Side-chain replacements in a minibinder against an acyl-CoA thioesterase

Target, an acyl-CoA thioesterase from unclassified Oscillospiraceae (possibly one domain of it): MTIEELLGIKEGEGGLHNFLGVHEVRIGNDGSVAVDMKITKDLLNPRGMVHGGTISALCDIAIGCFHATKGEEAVALSSELHFFKPGLDGSTLTATVYERKKGHTICTFLIEVRDDNGRHVADGMYTTYKSQNSDNK

Starting binder, 79 residues: SPYDIDIEYSVDVDDPFIKEYVQNIAHALARRLSNKPLGSERTTSLTFEDGTRVHIVATKDEDDDNKFHFKVTVERDDQ

The predicted pose of the binder on its target:
Amino acid sequence: MTIEELLGIKEGEGGLHNFLGVHEVRIGNDGSVAVDMKITKDLLNPRGMVHGGTISALCDIAIGCFHATKGEEAVALSSELHFFKPGLDGSTLTATVYERKKGHTICTFLIEVRDDNGRHVADGMYTTYKSQNSDNK
Amino acid sequence: SPYDIDIEYSVDVDDPFIKEYVQNIAHALARRLSNKPLGSERTTSLTFEDGTRVHIVATKDEDDDNKFHFKVTVERDDQ
Repeated sequence: MTIEELLGIKEGEGGLHNFLGVHEVRIGNDGSVAVDMKITKDLLNPRGMVHGGTISALCDIAIGCFHATKGEEAVALSSELHFFKPGLDGSTLTATVYERKKGHTICTFLIEVRDDNGRHVADGMYTTYKSQNSDNK
Repeated sequence: SPYDIDIEYSVDVDDPFIKEYVQNIAHALARRLSNKPLGSERTTSLTFEDGTRVHIVATKDEDDDNKFHFKVTVERDDQ
């Protein structure tokens, strides 16, 4: 499904996922969530590799999608990422989110970023703060 | 759940994995519709890597401000 279909918003709404070209969301048989980003020249650092900050943004989008597949709203509290191999122009990166600990309020995740050749580009952990269904908006 | 939730599947779904996702999404859609006019509608879709697609249409009851109806279509894109 698209992120828009998952969120129930109009096509083209939302900023960052559209800017990065992140559209499709998939739920794995193990409850993992995956999203894809095609690398274009606009995403590169001066050395011709995807910015580490862009990979972090991809991971944040993936974490948000994970929560959305559960009917949850959450914000990131912290993240830690390690970068192993470059994201290169013309490749597609896949960020896959695995739930480590399901808390009532605090959730922790593993995240793994691979390219379309199976290269291990990055991995790390995210911690999120869930909204407890109280929404004053 | 503080809402009166009525879920109708287009076919019998015996997979507890799918049902758990549907239940969680139904609760979230009811919350989003709770401050909307009677008869308001919202949709969501889920895609699973095994080719299962789930489409959910949520409707706030025409008369009861706390009652919500969900029509769930489950399809499989088998290869």

The site spanned the target's N-terminal segment (M1 to G8), a strand and turn (E24 to G31), and a helix end with its following loop (A68 to E73). The binder's second strand made backbone hydrogen bonds to target E5 and I27, while its helix lay across target I27, G31 and T69 to G71. All structures and binding outcomes here were predicted by computer, not measured.

Each variant was built on, and compared with, the best design so far, called the incumbent. Replacements always refer to the binder.

Variant 1 made T44R and A58G. T44, on the second strand, only grazed target E5 and L6, and A58, on the third, had no lasting target contact. The predicted effect was positive, and both were kept. R44 hydrogen-bonded to the backbone of target L7 and lay against L7 and G8. Arginine's reach probably helped, though a contribution from G58 could not be excluded.

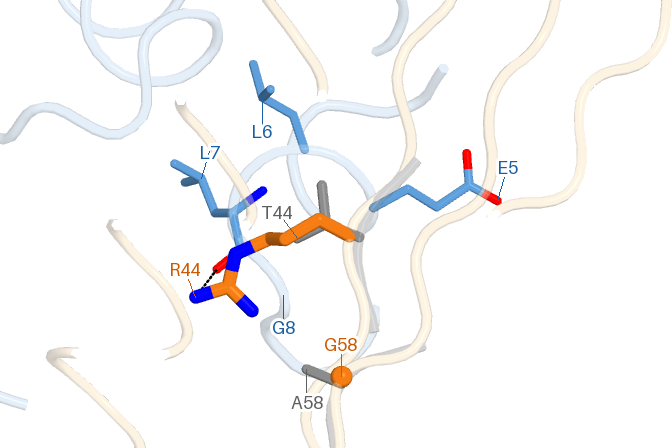
T44R and A58G with target E5, L6, L7 and G8, showing old side chains in gray, new ones in orange and target residues in blue. In every panel, a dashed line is a polar contact in that particular model; the text counts only contacts that most of the models share.

Variant 2 combined I25R, R44Q and E49K. In the helix, I25 brushed target A68 to G71. R44 held the target's L7 backbone, and loop residue E49 paired its backbone with target I27 and touched G28. Computed binding went down sharply, with no reliable placement of the binder. Crowding at 25, shorter reach at 44 or charge reversal at 49 could each have contributed.

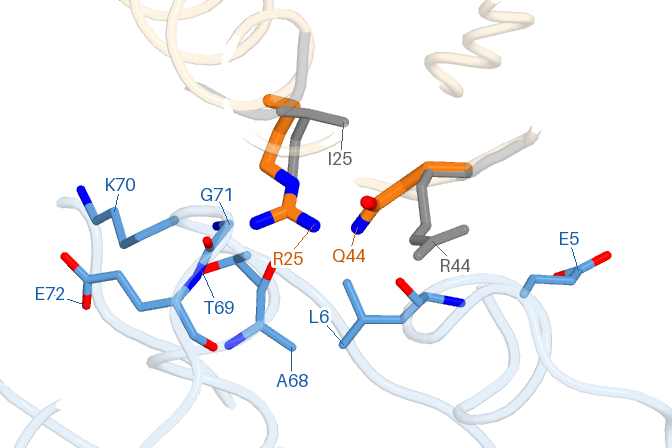
R44Q and I25R, overlaid on the earlier pose, near target E5, L6 and A68 to E72.

Variant 3 tried A28L, R32I and E49M. On the helix, A28 sat against target G71 and R32 formed a salt bridge with target E73, while E49 adjoined target I27 and G28. The set was expected to hurt badly, and no trustworthy complex emerged. Isoleucine could not supply the salt bridge, and leucine may have been too large for alanine's space.

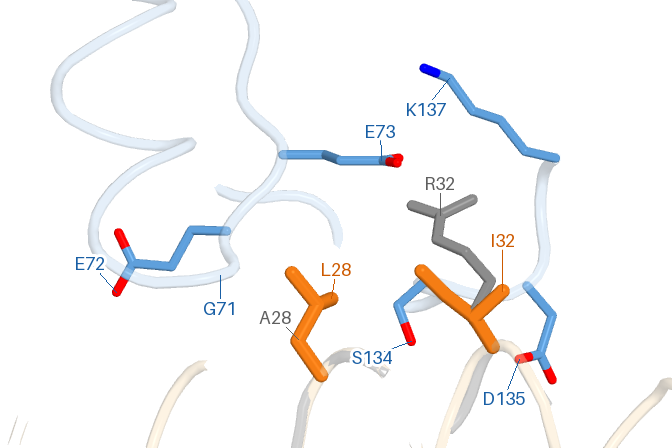
A28L and R32I, overlaid on the earlier pose, near target G71, E72, E73 and D135.

Variant 4 introduced A28K and R44K, where the old residues met target G71 and target L7 and G8, respectively. The predicted effect was strongly negative, leaving the binding mode uncertain. Lysine retained the charge at 44 but lacked arginine's broad hydrogen-bonding head, and at 28 it may have crowded the target backbone.

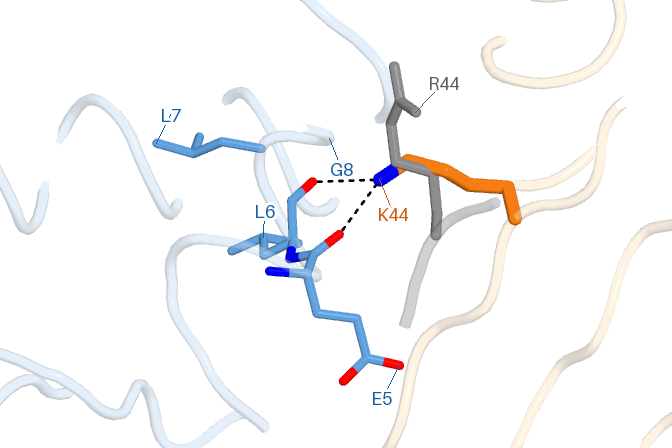
R44K beside target E5, L6, L7 and G8.

Variant 5 paired R32D with L46K. R32 bridged to target E73, and L46, on the second strand, rested on target I27. Computed binding fell steeply, and the binder found no dependable position. Plausibly, aspartate repelled E73 while lysine put a charge into a hydrophobic contact.

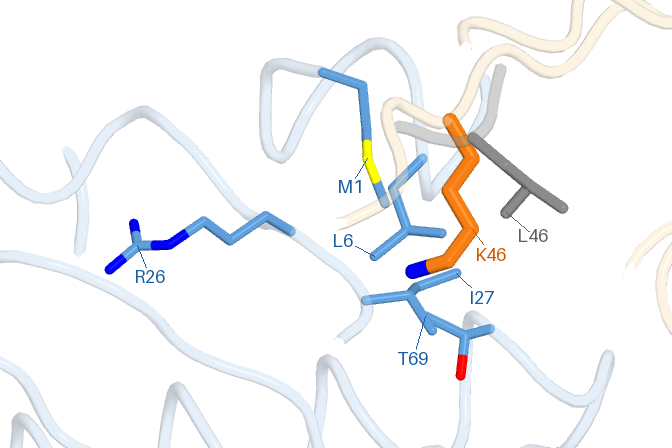
L46K, overlaid on the earlier pose, among target M1, L6, R26, I27 and T69.

Variant 6 carried N35I, T47V and E49W. Loop residue N35 had no regular target contact. T47 touched target M1 and hydrogen-bonded to its backbone, and both T47 and E49 paired with the target's I27 backbone. These replacements were expected to hurt considerably. The I27 bonds survived, but V47 lost M1, and W49 spread over target I27 to N29. The binder shifted, its R31 gaining a salt bridge to target E73 and its F17 leaving target G31. Tryptophan's bulk may have driven that move.

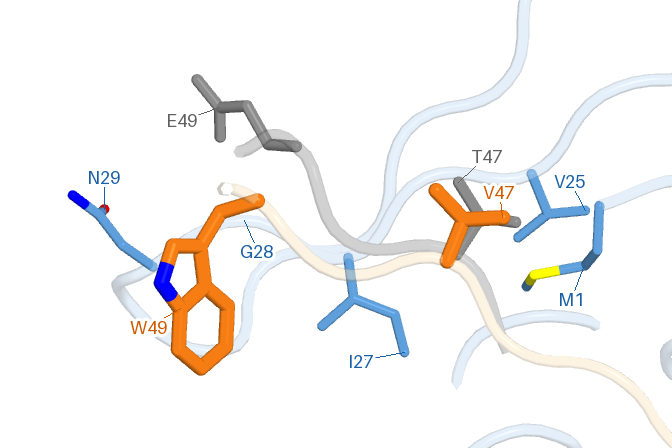
T47V and E49W with target M1, V25, I27, G28 and N29.

Variant 7 made Y21W and I25F in the helix. Y21 lay on target I27, T69 and K70, and I25 skimmed target A68 to G71. Computed binding dropped a long way, with no credible docked arrangement. The larger side chains may have prevented the helix from seating.

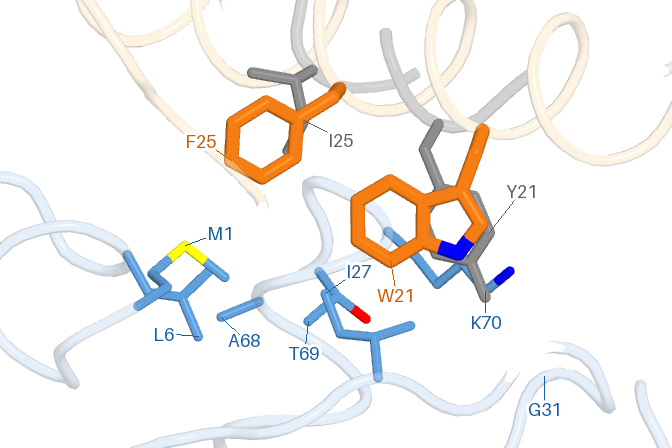
Y21W and I25F near target I27, A68, T69 and K70.

Variant 8 combined Y21F, A28T and E49Y, whose original residues contacted target I27, T69 and K70, target G71, and target I27 and G28, respectively. The predicted effect was heavily negative, and the complex was poorly defined. The lost hydroxyl at 21, branching at 28 and a ring at 49 were all possible causes.

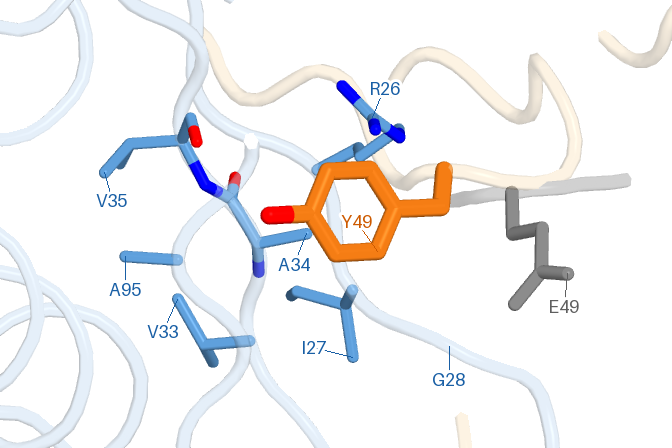
E49Y, overlaid on the earlier pose, near target R26, I27 and G28.

Variant 9 tried V11E, S34K and R44T. Loop residue V11 and helix residue S34 made no sustained target contact, whereas R44 engaged target L7 and G8. Computed binding went down. T44 again only grazed target E5 and L6. Binder I25 and L46 gained packing, but the R32 salt bridge and the S45 backbone bond to target E5 disappeared. This fitted a useful role for R44 without isolating it.

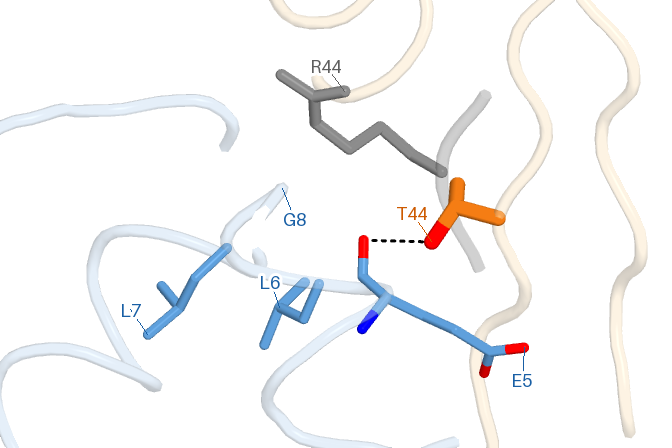
R44T beside target E5, L6, L7 and G8.

Variant 10 introduced T47L and D78G. T47 contacted target M1 and paired with target I27, while D78, in the tail, had no persistent target partner. The pair was expected to help and entered the incumbent. L47 gave up the hydrogen bond to M1 but kept the I27 pairing and nestled against target M1, E24 and R26. Leucine probably covered the nonpolar parts of those long side chains, which the shorter valine in variant 6 had not done.

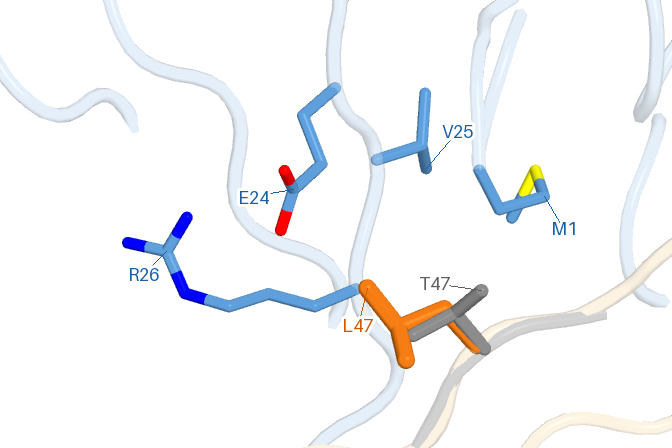
T47L with target M1, E24, V25 and R26.

Variant 11 made Y21H, S45V and E75R. Y21 rested on target I27, T69 and K70. S45 touched target E5 and paired with its backbone, and E75, on the fourth strand, had no stable target contact. Computed binding went up, so all three were carried forward. H21 stayed on I27 and hydrogen-bonded to K70. V45, a good strand former, kept the E5 contacts and added target M1. Binder R53 gained a salt bridge to E5, while L46 lost target T69. The new bonds and packing likely outweighed that loss, though no single replacement could be credited.

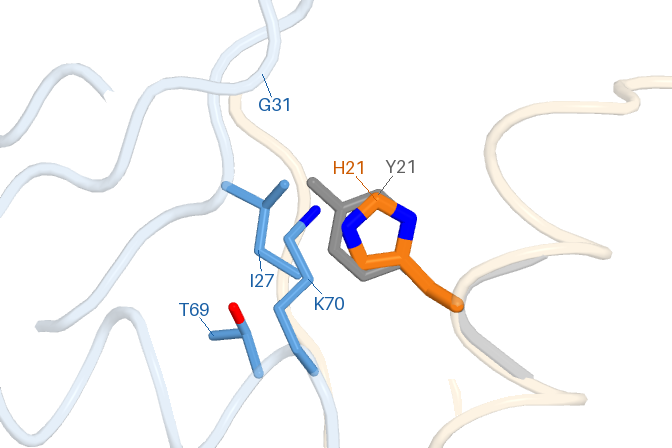
Y21H with target I27, G31, T69 and K70.

Variant 12 paired N24D with R53N. N24, in the helix, leaned on target K70, and R53, on the third strand, bridged to target E5. The predicted effect was very negative. D24 still touched K70 but formed no salt bridge, and N53 lost the target. Hydrogen bonds from H21 to target K70 and from E49 to target N29 also went. Losing these polar links probably mattered.

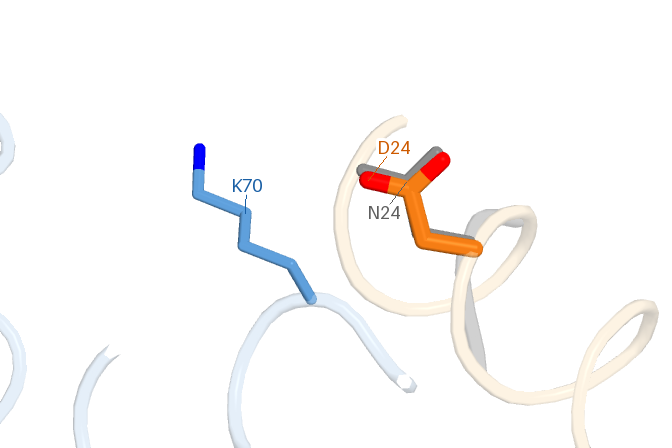
N24D beside target K70.

Variant 13 tried F17W and R31P, both in the helix. F17 covered target I27 and G31, and R31 hydrogen-bonded to the target's G71 backbone. They were expected to hurt severely. W17 kept the same partners, but P31 made no lasting contact and may have distorted the helix. Binder L47 lost target E24, and E49 lost a hydrogen bond to target N29 and came near the like-charged target D30.

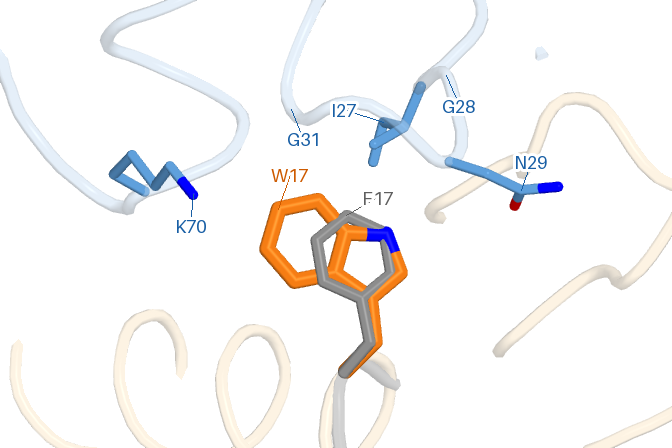
F17W with target I27, G28, N29, G31 and K70.

Variant 14 combined F17G, N24I and R53I, at residues touching target I27 and G31, target K70, and target E5, respectively. Computed binding plunged, and no convincing placement remained. Removing an aromatic contact and a salt bridge together may have cost too much, and glycine could also have loosened the helix.

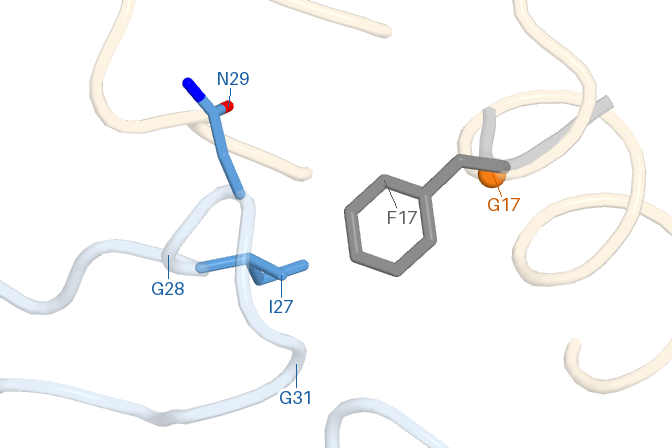
F17G, overlaid on the earlier pose, near target I27, G28, N29 and G31.

Variant 15 made I25T and E49L. I25 lightly touched target A68 to G71. E49, besides its contacts with target I27 and G28, by now hydrogen-bonded to both the backbone and side chain of target N29. The predicted effect was sharply negative, with the binder's position unresolved. Leucine could not reproduce glutamate's side-chain bonds, and threonine may have weakened helix packing.

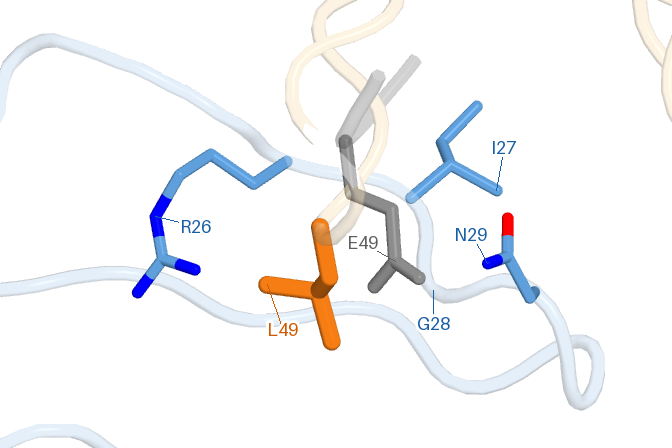
E49L with target R26, I27, G28 and N29.

Variant 16 introduced R31S and E49V. R31 bonded to the target's G71 backbone, and E49 engaged target I27 to N29. Computed binding went far down. S31 merely brushed target N133, and V49 kept I27 and G28 but lost N29. Both shorter side chains apparently failed to replace the polar links.

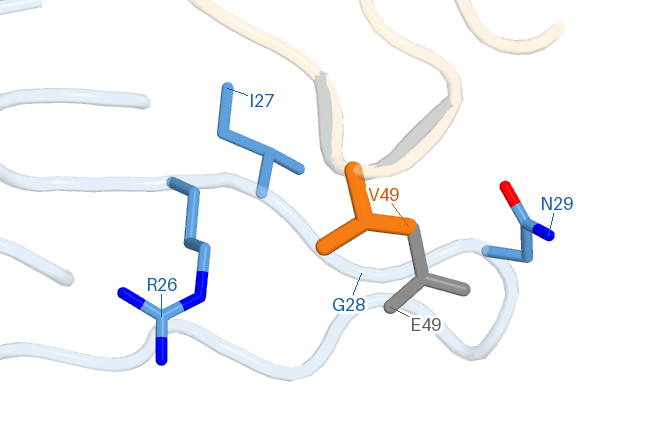
E49V with target R26, I27, G28 and N29.

Variant 11 was the best overall, with a confidently modelled interface and predicted binding far above the start. It carried Y21H, T44R, S45V, T47L, A58G, E75R and D78G.

Final binder: SPYDIDIEYSVDVDDPFIKEHVQNIAHALARRLSNKPLGSERTRVLLFEDGTRVHIVGTKDEDDDNKFHFKVTVRRDGQ

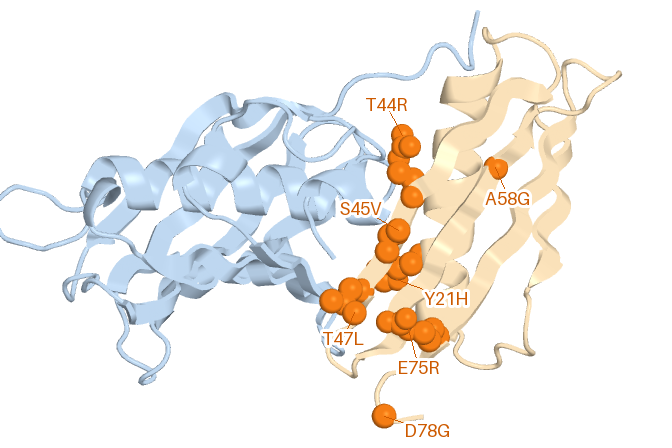
The final complex, with the target pale blue, the binder pale orange and side chains that differ from the start as orange spheres.

The predictions favored a binder that paired its backbone with target E5 and I27 through positions 45, 47 and 49, and surrounded I27 with F17, H21, L46 and F48. Nonpolar V45 and L47 suited the surface around target M1. Polar side chains secured the edges: R44 to the target's L7 backbone, R53 to target E5, E49 to target N29, H21 to target K70, R31 to the target's G71 backbone and R32 to target E73. The helix also favored N24 against target K70 and a small A28 against target G71.

The changes to avoid were extra bulk at 21, 25 or 28, charge at 46, proline in the helix, and shortening the contacting arginines. Every variant that replaced E49 also had much weaker predicted binding. Since replacements always came in groups, these preferences remained inferences about individual positions.